Q: How can a small helical protein grip a site that combines a pocket of arginines and histidines with exposed acidic, aromatic and nonpolar side chains?

A: Buried polar groups need partners to replace the water they shed, while nonpolar surfaces need a close fit. The site belongs to a phosphohistidine phosphatase from Planctomycetota. All structures here are modeled, so every effect on binding is a prediction rather than a measurement.

Q: The target sequence is: MTDEPEQDESRPDRPKRLLLMRHAKSDWGDAGLTDHQRPLNKRGRRDAPAMGQWLVENDCCPTRILCSSAVRTRETFDRLQPQLEAKPDVFYSDLLYGATAETLARVVRREGDNATSLMVIAHNPGISELVSCLAGEYIGMSTAAIAVFESPVDSWDDFKFDKHCVPMKMIQFMRPKELSV

The starting binder, our first parent, is: QLFKFLYNREFISFLFELYSKRKGLSLKDIEKKVRAYEKKYGVKIDMKDFLKHFKKFIKRMDKDNR

In binder helix 2, Arg9 lies against target Cys133, Phe161, Asp162, Lys163 and Cys165, and Ser13 hydrogen-bonds to target Glu129. What does R9Y/S13Y do?

A: Predicted affinity decreases, and the mutant has no reliable placement. Rigid rings may fit poorly here, but the two mutations cannot be separated.

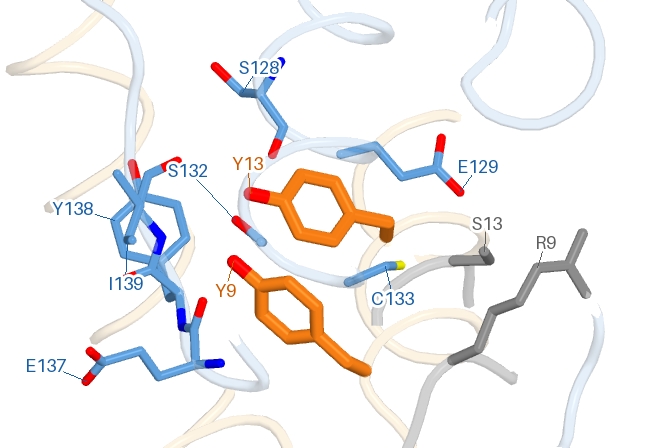
R9Y/S13Y overlaid on the parent's pose near target Glu129 and Cys133, with old side chains gray, new ones orange and target residues blue. Only one of the repeated predictions is pictured each time, with dashes for its possible hydrogen bonds; the description keeps to bonds found in a majority of the models.

Q: Binder Glu10 touches target Lys163. Asp64, in the binder's tail, hydrogen-bonds to target Tyr138 and, through its backbone, Arg22. What about E10P/D64N?

A: The predicted effect is about neutral. Pro10 makes no lasting contact, while Asn64 keeps the Arg22 bond and trades Tyr138 for target Gly140 and Ser142. Losses and gains may cancel. The parent stays.

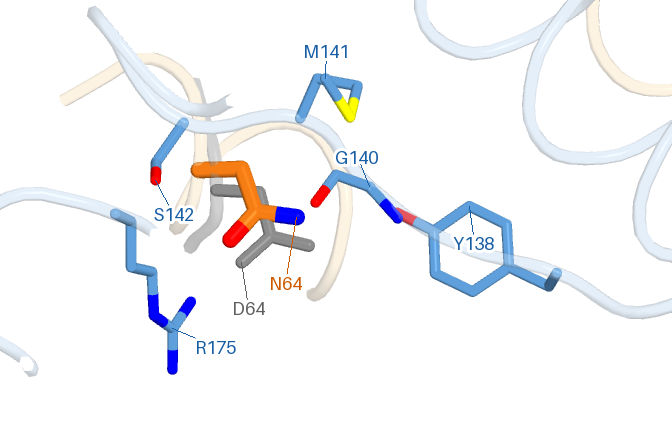
D64N beside target Tyr138, Gly140 and Ser142.

Q: And R9L alone, replacing the arginine on the target patch around Cys133 and Lys163?

A: The predicted effect is negative, with no dependable binding position. Leucine lacks arginine's reach, charge and hydrogen-bond donors, any of which could matter.

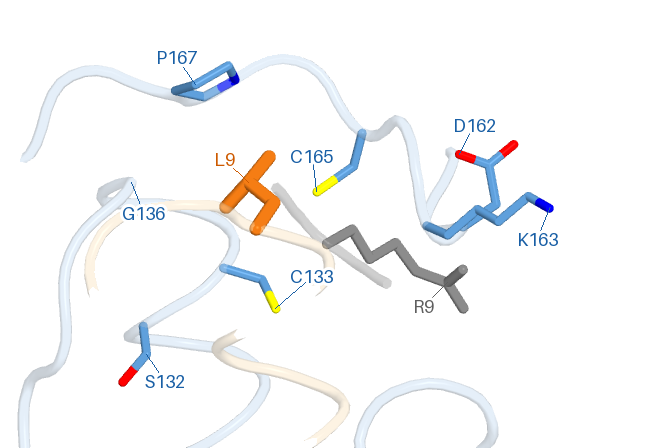
R9L near target Cys133, Asp162 and Lys163.

Q: Binder Phe16, in helix 2, rests on target Pro125, Ser128, Glu129 and Tyr138. Binder Arg60, in helix 4, also meets Tyr138. How does F16L/R60D fare?

A: Predicted affinity falls, and the placement is uncertain. Leucine may underfill the ring's space, though the charge reversal could also contribute.

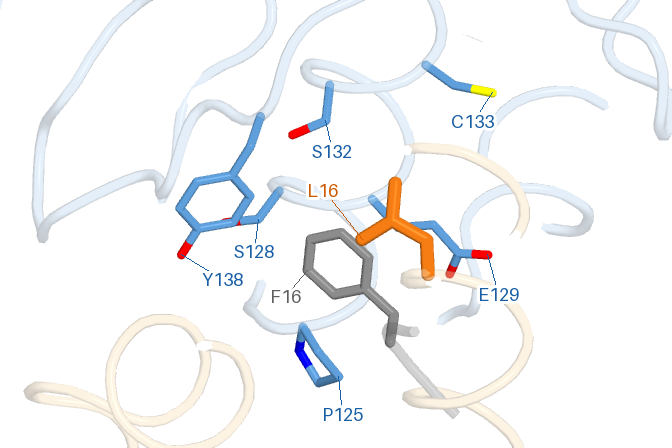
F16L among target Pro125, Ser128, Glu129 and Tyr138.

Q: What if F16N alone replaces the ring between target Pro125 and Tyr138?

A: Again predicted affinity decreases, without a trustworthy pose. A small polar amide probably cannot cover this surface as phenylalanine does.

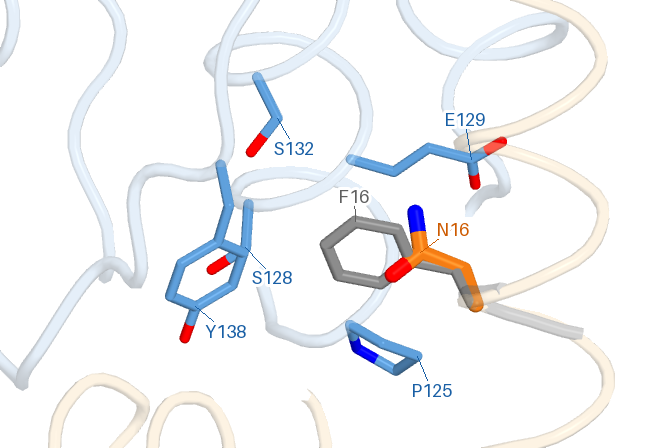
F16N overlaid on the parent's pose, near target Pro125, Glu129 and Tyr138.

Q: S13Y/R60V changes the binder's serine bonded to target Glu129 and its arginine against target Tyr138. What follows?

A: Predicted affinity is essentially unchanged, so the parent stays. The binder shifts: Tyr13 covers target Cys133 and Phe161 and bonds to the backbone of Asp162 and Lys163, while Val60 meets target Gly140. Binder Arg9 loses Phe161 and Asp162, so the tyrosine may largely be taking over existing contacts.

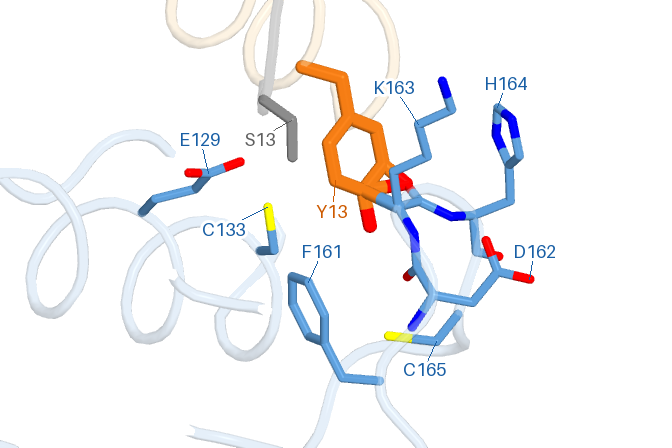
S13Y near target Cys133, Phe161, Asp162 and Lys163.

Q: How about R9L/F16M, at the binder's contacts with the target's Cys133 patch and Pro125 surface?

A: The predicted effect is negative, and no convincing pose emerges. R9L is unfavorable by itself, so this says little about methionine.

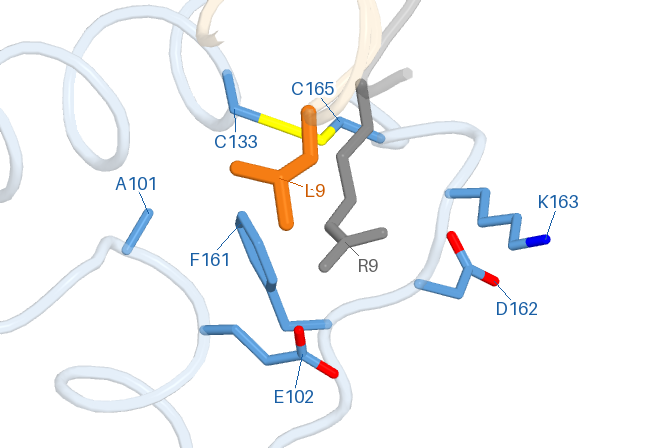
R9L near target Cys133, Phe161 and Lys163.

Q: Return to binder Ser13, on target Glu129, and binder Arg60, on target Tyr138. What does S13K/R60S do?

A: Predicted affinity increases, making this the new parent. In a shifted pose, Lys13 lies along target Cys133 and Lys163 and bonds to the Asp162 backbone, while Ser60 only grazes Tyr138. Binder Arg9 moves onto target Gly136 and Pro167 and bonds to the Cys133 backbone. Flexible cations may suit these backbone oxygens, but neither mutation can be credited alone.

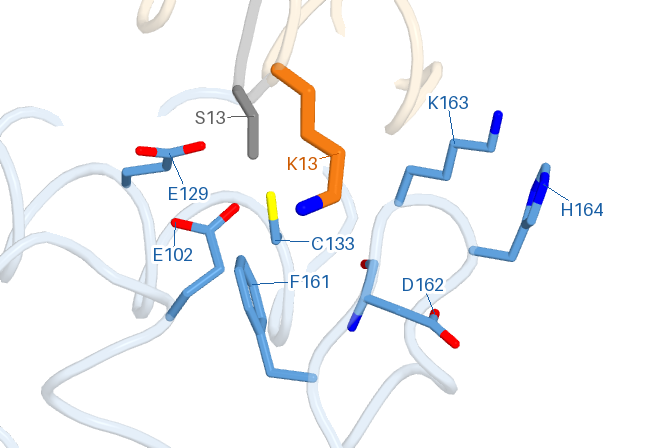
S13K near target Glu129, Cys133, Asp162 and Lys163.

Q: Binder Ile12, in helix 2, now sits on target Ser132 and Glu137. Tail residue Asn65 brushes target Arg22, Trp28 and Arg38. What about I12R/N65Y?

A: Predicted affinity drops sharply, and the mutant cannot be placed reliably. Both side chains grow, so crowding at either position is plausible.

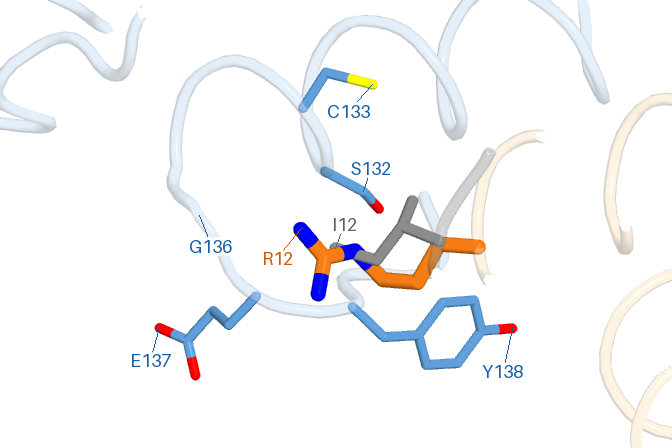
I12R near target Ser132, Glu137 and Tyr138.

Q: Binder Ser20, further along helix 2, has no consistent target contact. What does S20Y do?

A: The predicted effect is positive, and the mutation is kept. Tyr20 reaches target Thr100 and Pro125 and hydrogen-bonds to Glu129. Its ring probably covers surface that serine cannot reach, with the hydroxyl supplying a polar partner. Binder Arg66 also gains a backbone bond to target Asn124.

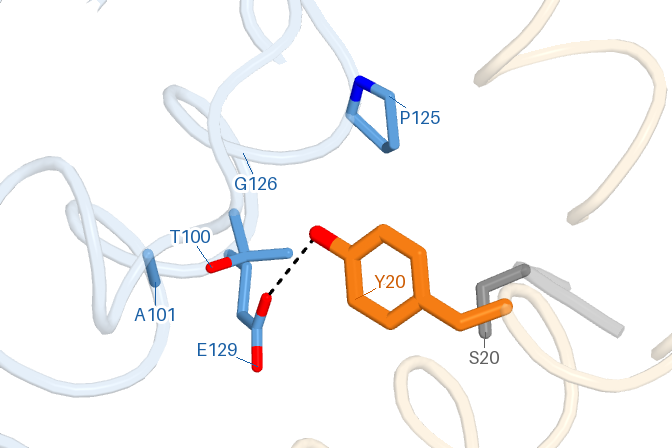
S20Y near target Thr100, Pro125 and Glu129.

Q: In the tail, Asn65 now touches target Trp28 and Arg38, bonding to the latter through its backbone. Arg66 uses its backbone to bond to target Arg22, His23 and Asn124. What happens with N65G/R66Q?

A: Predicted affinity rises, and both mutations carry forward. Those backbone bonds persist and the Trp28 contact goes, so the contacts don't explain the gain. Glycine may ease the tail's fit, or removing a positive charge may reduce repulsion in this basic pocket.

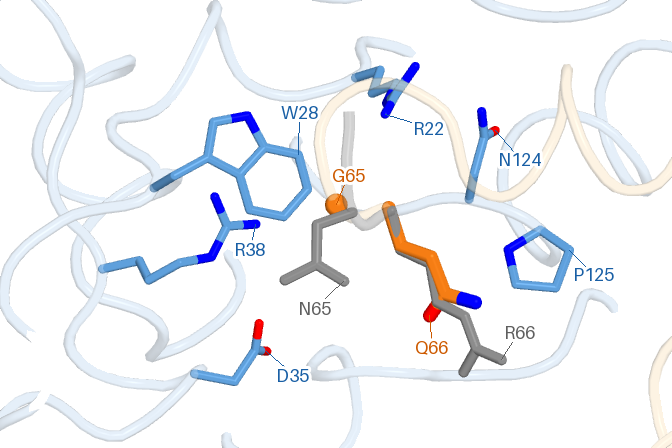
N65G/R66Q near target Arg22, Trp28, Arg38 and Asn124.

Q: Binder Tyr7, in helix 1, leans on target Tyr138, and the backbone of binder Gly65 bonds to target Arg38. How does Y7N/G65V fare?

A: Its predicted effect is negative, so the parent stands. Asn7 touches target Glu137 and bonds to the Tyr138 backbone. Val65 meets target Trp28 but lacks the Arg38 bond, and binder Gln66 loses target Arg22 and His23. A branched side chain may unseat the tail, though Y7N could contribute.

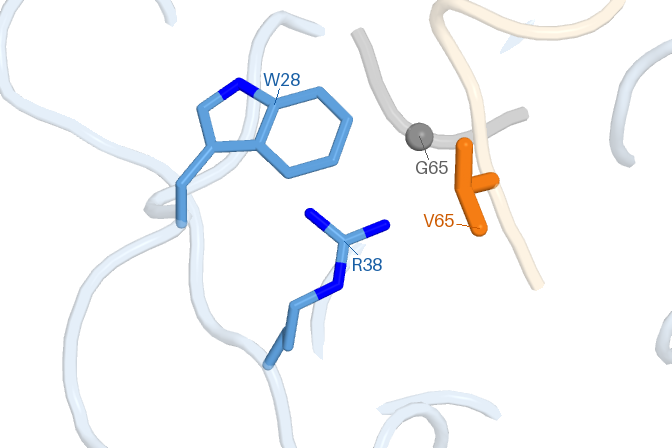
G65V beside target Trp28 and Arg38.

Q: Q1G/Y7K alters the binder's first residue, which has no stable contact, and that same tyrosine on target Tyr138. What is the result?

A: Predicted affinity increases, and this becomes the parent. Gly1 stays clear, and Lys7 just skims target Gly136 and Glu137. Binder Leu6 now nestles against Tyr138 with a backbone-to-backbone hydrogen bond. Removing the ring may let it approach, although neither mutation is isolated.

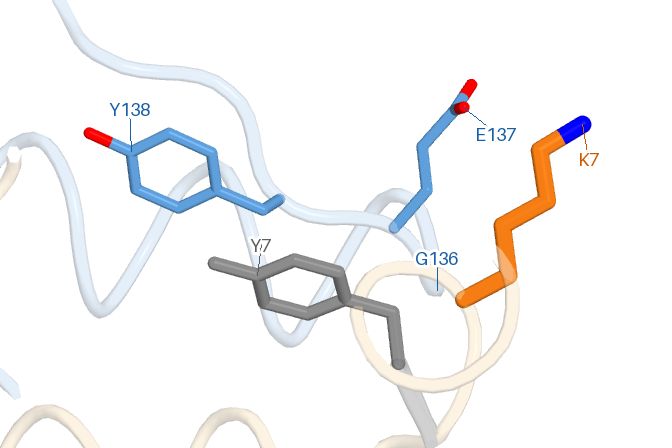
Y7K near target Gly136, Glu137 and Tyr138.

Q: Binder Phe16 and helix 4's Met61 both contact target Pro125, Ser128 and Tyr138, with Phe16 also on Glu129. What about F16M/M61L?

A: Predicted affinity decreases, and neither is kept. Met16 retains only Glu129. Leu61 loses Ser128 but gains a backbone bond to target Asn124, while the tail's backbone bonds to target Arg38 disappear. Weaker packing at position 16 would fit the other replacements there, but M61L may share the cost.

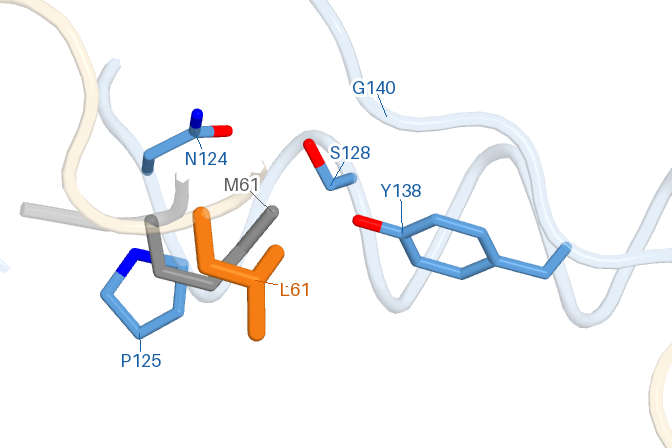
M61L near target Asn124, Pro125, Ser128 and Tyr138.

Q: Binder Phe57, in helix 4, rests on target Tyr138, and Gln66 has its backbone bonds to target Arg22, His23 and Asn124. What does F57K/Q66L do?

A: The predicted effect is negative. Lys57 still touches Tyr138. Leu66 settles against target Tyr97, Gly98 and His123, keeping the His23 bond but trading Arg22 and Asn124 for Arg72. Either the rearranged tail or the lost aromatic ring could be responsible.

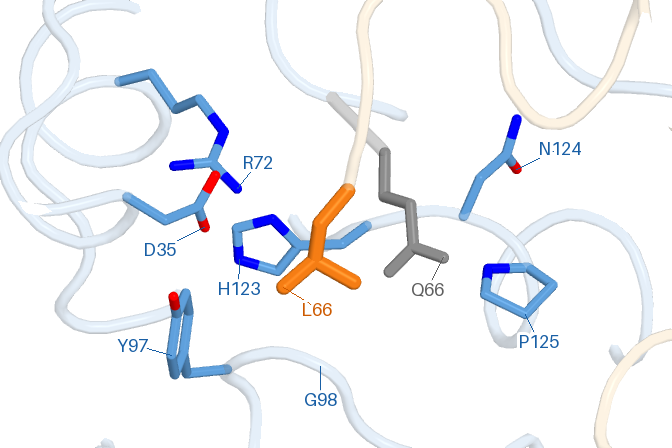
Q66L near target Arg72, Tyr97, His123 and Asn124.

Q: Which design comes out best overall?

A: The one carrying Q1G/Y7K/S13K/S20Y/R60S/N65G/R66Q. Its predicted affinity is far above the starting binder's, and its interface is modeled with confidence.

Its sequence is: GLFKFLKNREFIKFLFELYYKRKGLSLKDIEKKVRAYEKKYGVKIDMKDFLKHFKKFIKSMDKDGQ

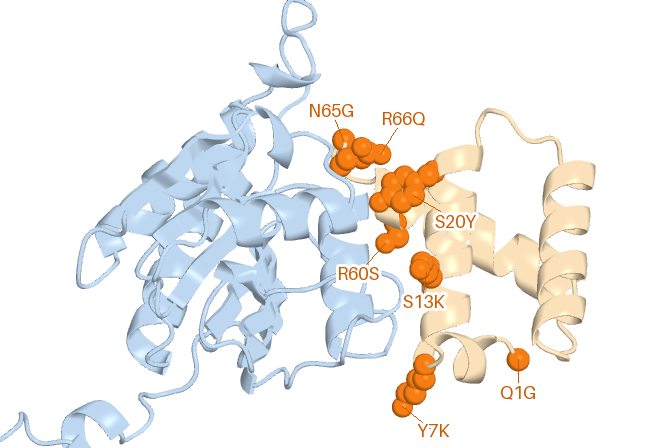
The final complex, with the target pale blue, the binder pale orange and side chains that differ from the start as orange spheres.

Q: What does this target want from a binder?

A: The predictions favor nonpolar cover over target Pro125 and Tyr138. Binder Phe16 and Met61 span both, with Leu6, Ile12 and Phe57 on Tyr138, and Tyr19 and Tyr20 on Pro125. Tyr20 also bonds to target Glu129. Position 9 appears to need a long hydrogen-bond donor such as arginine, reaching the target's Cys133 backbone.

In the basic pocket, they favor a tail that bonds mainly through its backbone: binder residues 63 to 66 engage target Arg22, His23, Arg38, Arg72 and Asn124, and binder Asp64 forms a salt bridge with target Lys25. Glycine at 65 and neutral, polar glutamine at 66 are favored together.

The predictions argue against leucine at binder position 9 and against losing the ring at 16. On evidence from paired mutations only, they also discourage arginine at 12, bulk at 65 and leucine at 66.